Substitution analysis of a minibinder against a Spirosoma DUF2141 domain-containing protein

Target, a Spirosoma DUF2141 domain-containing protein (possibly a single domain of it): MKTVLFSAALLAATLTAKAQTYTLTVKLGEFKAPSGTIFIALQAPDQKQVQRQAVPLNTKDATVVFQNVPEGTYAVRFFHDVNNNRELDRGMFGIPKEEWGCSNNVKASMGPPKFEDMLFQFTTDKTIALRVN

Starting minibinder, 94 residues: DVEEIIRLGNKIKREMKEALKKAAKEPYNEEKHLKMMEEMEKKLLKLLKKIEKAKDSDNKELKKLEKEVKKFLKMINSYLFVESLRKEFEKEED

Backbone model:
Amino acid sequence: MKTVLFSAALLAATLTAKAQTYTLTVKLGEFKAPSGTIFIALQAPDQKQVQRQAVPLNTKDATVVFQNVPEGTYAVRFFHDVNNNRELDRGMFGIPKEEWGCSNNVKASMGPPKFEDMLFQFTTDKTIALRVN
Amino acid sequence: DVEEIIRLGNKIKREMKEALKKAAKEPYNEEKHLKMMEEMEKKLLKLLKKIEKAKDSDNKELKKLEKEVKKFLKMINSYLFVESLRKEFEKEED
Repeated sequence: MKTVLFSAALLAATLTAKAQTYTLTVKLGEFKAPSGTIFIALQAPDQKQVQRQAVPLNTKDATVVFQNVPEGTYAVRFFHDVNNNRELDRGMFGIPKEEWGCSNNVKASMGPPKFEDMLFQFTTDKTIALRVN
Repeated sequence: DVEEIIRLGNKIKREMKEALKKAAKEPYNEEKHLKMMEEMEKKLLKLLKKIEKAKDSDNKELKKLEKEVKKFLKMINSYLFVESLRKEFEKEED
């Protein structure tokens, strides 16, 4: 009786490590153009992409949902890829001006945002709103 | 000292604009553009540090240069952020 219960408890422990996930909803906007593609990544503290999406944009804002996200520490980064942007911008500096953002809305005043500043704790269903730069 | 900082700033601005115009006439090369932007960032950060050390907050020309330098840095940092993330998407092909 007790031996069987210990065996079942070990099986339950391995199954529960898989069962504790939640939904992260990311609200993005406002972008300059209602077209192109949003590339967005959900990343672990070691910068490995845990999930990623490429979402077409039809309005100037978007909602991206990451399902089945385990509890933990994460960062979100995104950019907006608008085709032919290089030709349209060549009059000023000739480089692409793709919009971007990251979790915690980290500012890039003196350098690119530091990855460690983007990290947030994820312990339950959550909605975050990220600024576009 | 302030005059020297302003001359250096104007020189850096000219060099950056020429490099960007030249690059715009060539096919896009991601590695070359990345190196160019990193080098520009280094020069602009050094210049900004000199502007801050000059301690002449009343100089209109120095203030204008500081504003322009920060604008260029913002543009470069946006480029570096996007290209770094884009490379991560390319590197992690599924």

The site spans target strands bearing Phe39, Gln43, Arg52, Arg77, Phe79 and Trp100, and target loops around Phe93 and Met110. The binder lays its third helix across the strands, while its first and second helices reach the loops. All structures and binding effects described here come from computation rather than experiment. Each candidate is built on, and compared with, the current lead, initially the starting design. Residues belong to the binder unless assigned to the target.

The candidate p.Tyr28Ser + p.Glu88Gln + p.Glu92Asp leaves predicted binding about the same. Gln88 gives up the salt bridge to target Arg77 but keeps a hydrogen bond to target Gln43 and adds others to target Gln49 and Arg52. Asp92 pairs with target Arg52, while Ser28 loses the tyrosine's contact with target Arg86. Gains and losses may cancel, and the substitutions are not retained.

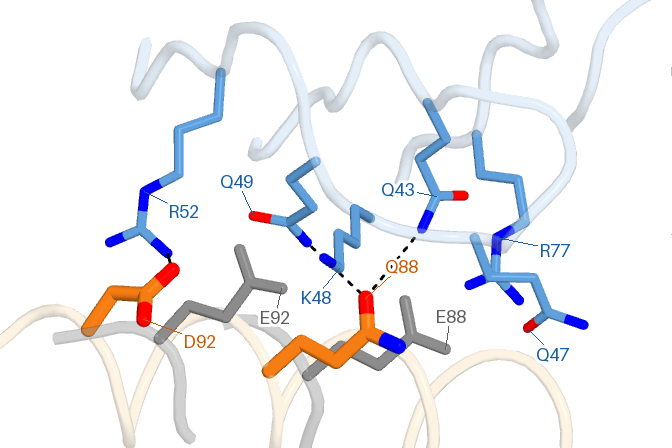
p.Glu88Gln + p.Glu92Asp near target Gln43, Gln49, Arg52 and Arg77, with old side chains gray, new ones orange and target residues blue. These views use one predicted model apiece and draw its polar contacts as dashes; a bond that most other predictions lack is treated as absent in the text.

With p.Ala24His + p.Ser84Trp, predicted binding is far weaker. Ser84 only grazes target Arg77, whereas tryptophan lies against target Gln43, Gln47 and Arg77. Glu88 loses its bonds to target Gln43 and Arg77, suggesting that the bulky ring intrudes on this polar patch. Position 24 makes no lasting contact in either form.

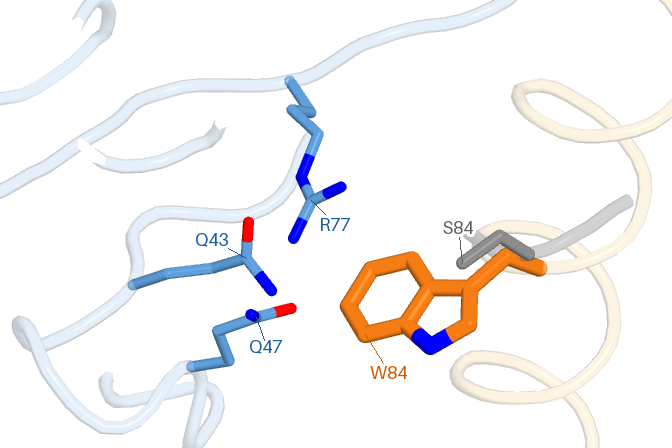
p.Ser84Trp with target Gln43, Gln47 and Arg77.

The combination p.Phe72Lys + p.Phe81Tyr + p.Leu85Ile is expected to reduce affinity. Tyr81 exchanges target Cys102 for Met118, Ile85 no longer reaches target Phe78, and Lys72 touches target Met92 as well as Phe93. An added hydroxyl and a branch nearer the backbone may spoil the fit against the strands, although neither effect is isolated.

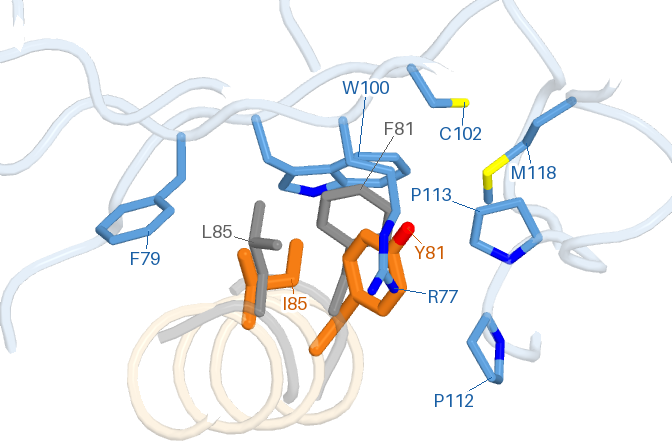
p.Phe81Tyr + p.Leu85Ile among target Arg77, Phe79, Trp100, Cys102 and Met118.

The set p.Val82Ala + p.Glu92Met + p.Glu93Asp is computed to be highly unfavorable. The binder cannot be placed reliably, so its new contacts are unknown. In the current lead, Val82 nestles among target Phe79, Glu98 and Trp100. Alanine might leave a gap there, but the two substitutions near target Arg52 could also contribute.

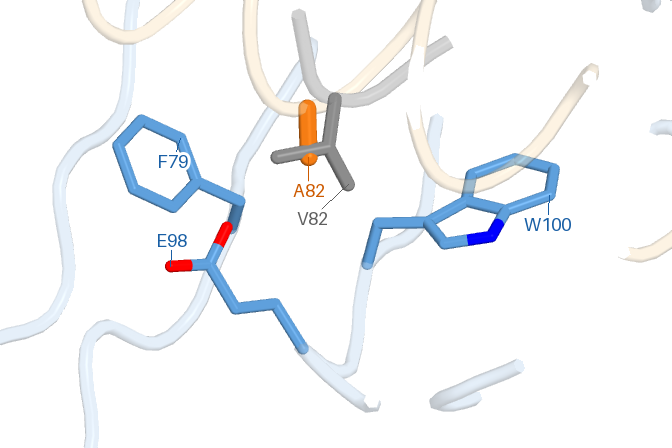
p.Val82Ala with target Phe79, Glu98 and Trp100.

The pair p.Lys35Arg + p.Asn77Ala is predicted to boost binding, and this candidate becomes the current lead. Ala77 rests on target Gly111 and Pro112 just as asparagine does, and position 35 has no persistent target contact before or after. A small, helix-favoring side chain plausibly suits this close approach to the loop, but the contacts alone do not explain the gain.

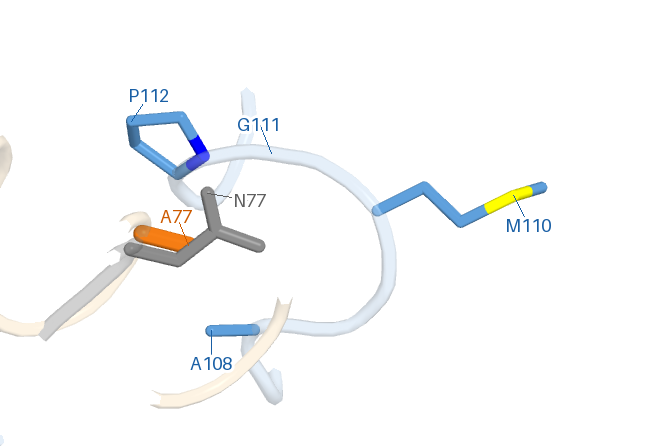
p.Asn77Ala beside target Ala108, Met110, Gly111 and Pro112.

Introducing p.Tyr28Trp + p.Lys71Val is expected to hurt. Tyr28 brushes target Arg90 in the current lead, while neither new residue holds a target contact. Glu88 loses its hydrogen bond to target Gln43, though how the substitutions would cause this is unclear.

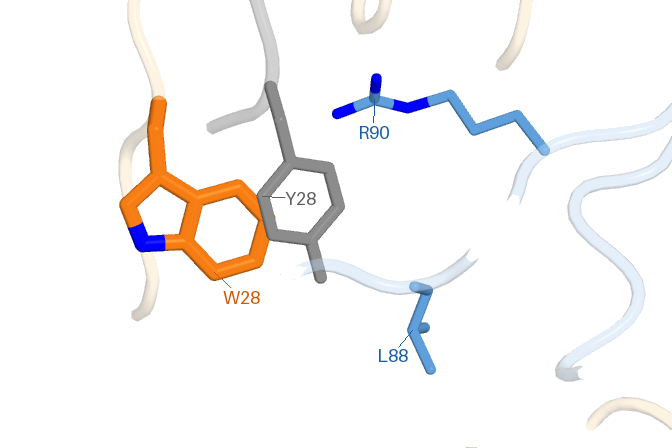
p.Tyr28Trp with target Leu88 and Arg90.

The candidate p.Leu45Met + p.Arg86Asp + p.Glu88Gln is predicted to diminish binding sharply. Reversing the charge at binder position 86 removes salt bridges to target Asp81 and Glu98 and forms one with the target's own Arg86. Gln88 keeps only its bond to target Gln43, and Met45 settles against target Met110. Since Gln88 also appears in an earlier neutral candidate, the charge reversal is the likelier cause.

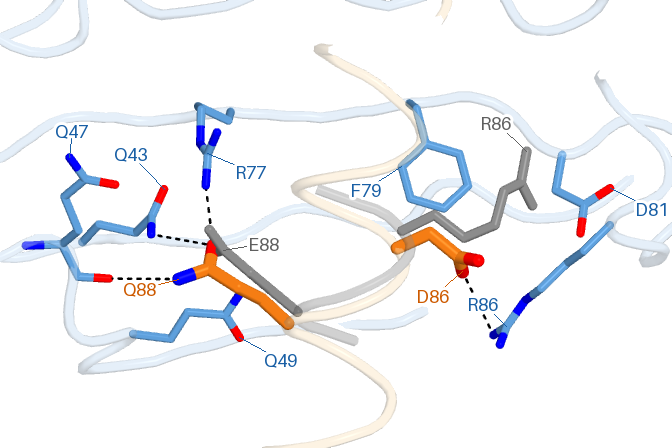
p.Arg86Asp + p.Glu88Gln near target Gln43, Arg77, Asp81 and Arg86.

For p.Lys17Trp + p.Leu20Ile, predicted binding is weaker. Ile20 preserves the leucine's contact with target Phe93, and position 17 stays disengaged. Elsewhere, Glu88 loses its bonds to target Gln43, Gln49 and Arg77, which may matter but has no evident local explanation.

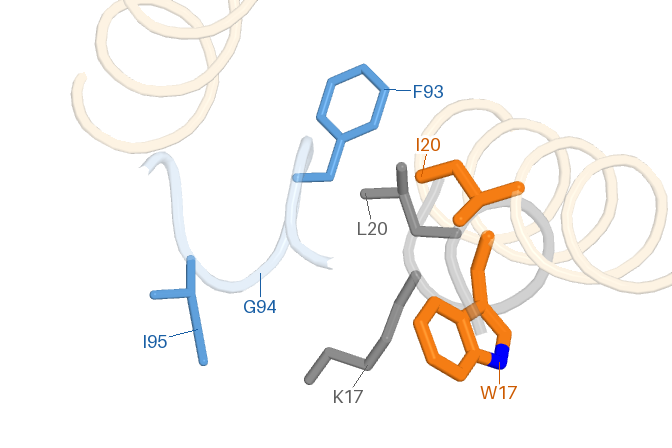
p.Lys17Trp + p.Leu20Ile beside target Phe93, Gly94 and Ile95.

Together, p.Glu41His + p.Glu68Met + p.Phe72Thr are expected to enhance affinity, and all three pass into the current lead. Where Glu41 merely skims the loop, His41 forms a hydrogen bond to the backbone of target Met110. Thr72 meets target Phe93, which Phe72 no longer holds in the preceding lead, and Met68 lightly touches target Met92. Better anchoring of both loops is a reasonable interpretation, with the individual shares unresolved.

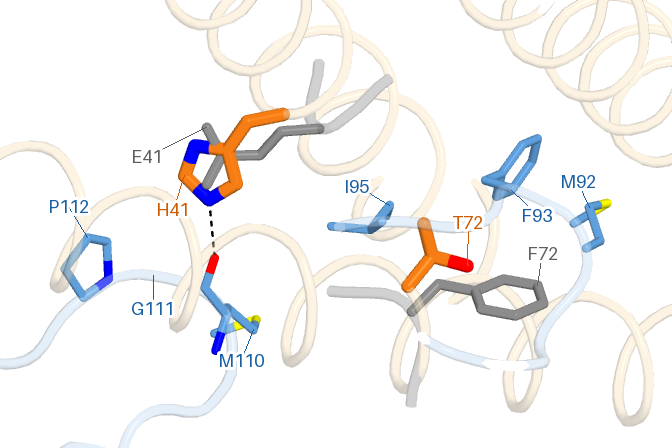
p.Glu41His + p.Phe72Thr with target Met92, Phe93, Met110 and Gly111.

The effect of p.Lys17Glu + p.Met75Asp + p.Phe89Leu is computed to be roughly neutral, so the current lead stands. The smaller Leu89 retains target Phe39 and Arg52 but loses target Ile40 and Ala41, and Glu88 sheds its side-chain bonds. A new salt bridge from Asp75 to target Lys97 and a hydrogen bond from Ser84 to target Arg77 may compensate.

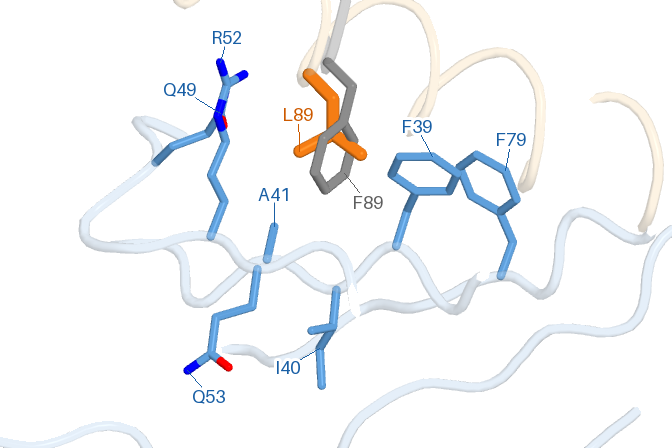
p.Phe89Leu among target Phe39, Ile40, Ala41 and Arg52.

With p.Lys17Glu + p.Lys74Leu, expected affinity hardly moves. Leu74 adds contact with target Ala108 and keeps the hydrogen bond to target Ser109, which joins the two backbones and so needs no particular side chain. Glu17 lies against target Phe93 as lysine does, suggesting that charge matters little there.

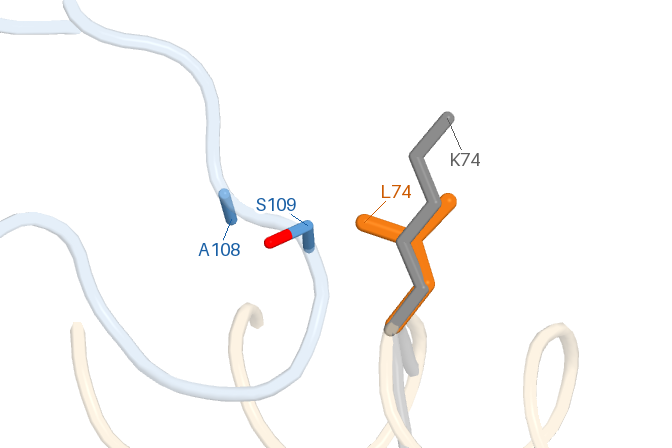
p.Lys74Leu beside target Ala108 and Ser109.

The candidate p.Met16Leu + p.Lys17Arg + p.Thr72Val is expected neither to help nor to hurt. Valine, similar in shape to threonine, maintains the contact with target Phe93, so the hydroxyl appears dispensable. Positions 16 and 17 both loosen their hold on that ring without an evident net cost.

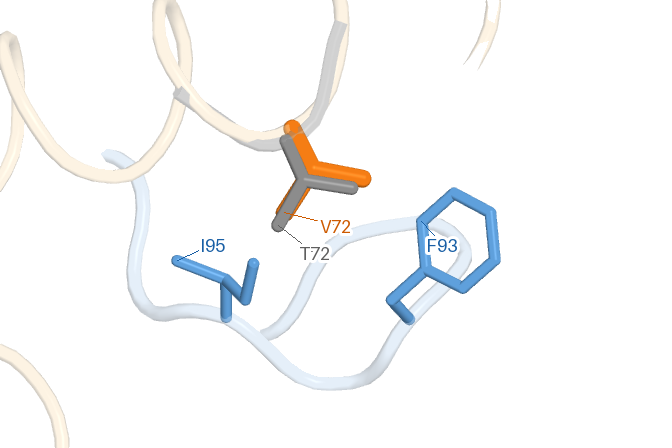
p.Thr72Val with target Phe93 and Ile95.

After p.Lys13Ile + p.Leu45Ile + p.Glu92Leu, predicted binding is essentially unchanged. Ile45 engages target Met110 more fully, and Leu92 reaches target Gln49 in addition to Arg52. Possibly offsetting this, position 13 lets go of target Met92 and Phe89 loses its backbone hydrogen bond with target Arg52.

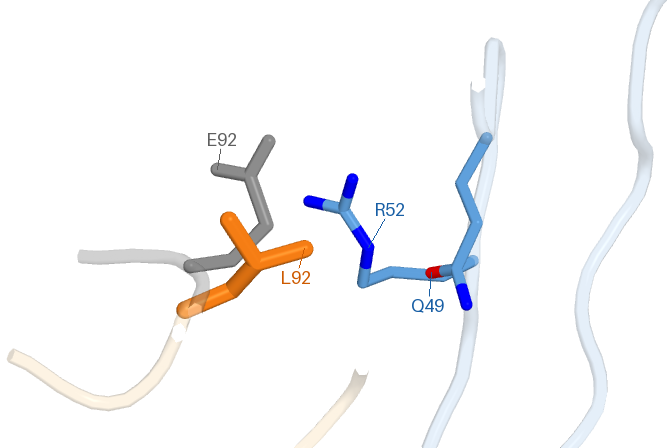
p.Glu92Leu near target Gln49 and Arg52.

The pair p.Lys13Phe + p.Met16Leu makes no appreciable difference to computed affinity. Position 13 shifts from target Met92 to Phe93, and Leu16 touches that ring as methionine does, while Thr72 loses it. This loop seems to accept several comparable arrangements of its neighbors.

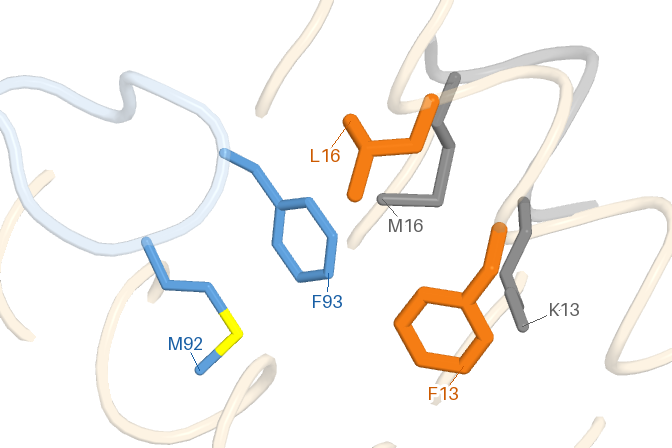
p.Lys13Phe + p.Met16Leu beside target Met92 and Phe93.

The set p.Lys17Trp + p.Leu73Arg + p.Ala77Trp is expected to reduce affinity greatly. Trp77 adds contact with target Ala108, but Arg73 lacks the leucine's nonpolar contact with target Met110. His41 and Leu48 also lose that methionine, and Lys74 loses its backbone bond to target Ser109. Bulk at 77, charge at 73 or both may dislodge the loop, whereas Trp17 stays on target Phe93.

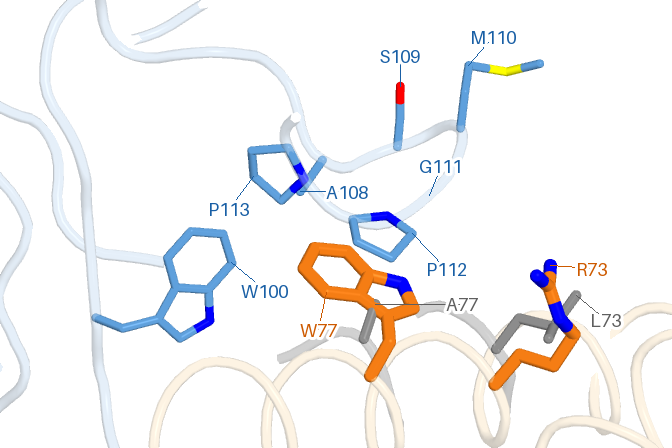
p.Leu73Arg + p.Ala77Trp with target Ala108, Ser109, Met110, Gly111 and Pro112.

For p.Lys13Tyr + p.Ala77His + p.Ser78Val, predicted binding is much weaker. Val78 still touches target Trp100 but has no hydroxyl to hydrogen-bond with it. His77 keeps target Pro112 but loses target Gly111, His41 and Leu48 again part from target Met110, and Tyr13 leaves target Met92. The recurring loss at that loop's Met110 suggests crowding at position 77, although the missing serine may matter as well.

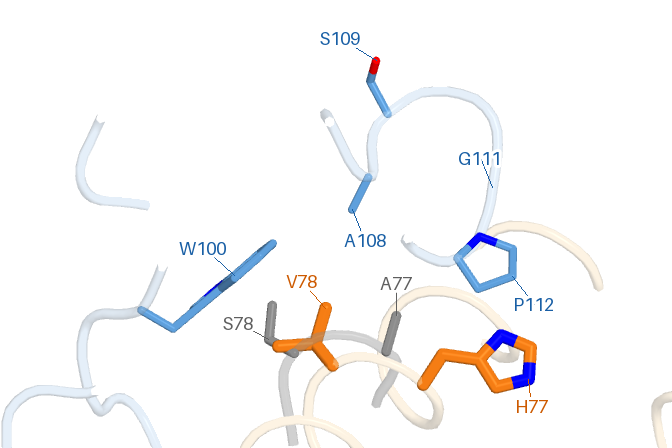
p.Ala77His + p.Ser78Val near target Trp100, Gly111 and Pro112.

The best design overall carries p.Lys35Arg + p.Glu41His + p.Glu68Met + p.Phe72Thr + p.Asn77Ala. Its predicted binding is far stronger than that of the starting design, and its interface is modelled with confidence.

Final sequence: DVEEIIRLGNKIKREMKEALKKAAKEPYNEEKHLRMMEEMHKKLLKLLKKIEKAKDSDNKELKKLEKMVKKTLKMIASYLFVESLRKEFEKEED

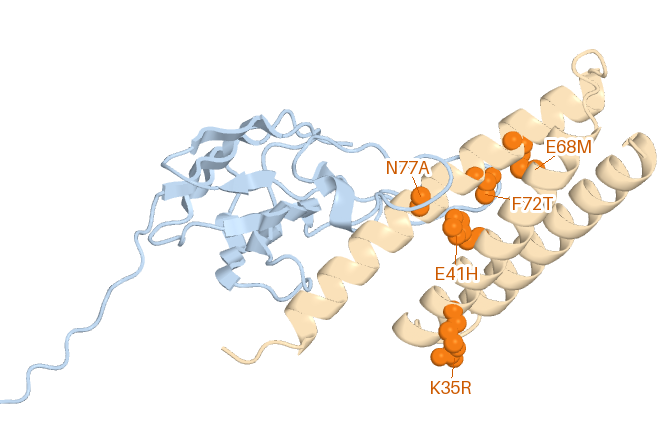
The final complex, with the target pale blue, the binder pale orange and side chains that differ from the start as orange spheres.

The predictions favor a third helix with a closely fitted nonpolar face: Phe81 and Val82 against target Trp100, Val82 and Leu85 against target Phe79, and Phe89, or perhaps leucine, against target Phe39. Polar partners border this face. Ser78 bonds to target Trp100, a positive residue at 86 complements target Glu98, and Glu88 engages target Gln43, Gln49 and Arg77, though its bonds appear replaceable when others form. At the target Met110 loop, the favored arrangement is a small residue at 77, histidine at 41 and leucines at 48 and 73. Positions 13, 16, 17 and 72, around target Phe93, appear more permissive.

The predictions disfavor candidates with bulk at 77 or 84, a negative charge at 86, arginine at 73, a shortened side chain at 82, no hydroxyl at 78, or altered shapes at 81 and 85. Each of these is inferred from substitutions made in combination. Across the series, a new contact from a larger side chain is not expected to help when established contacts nearby are lost with it.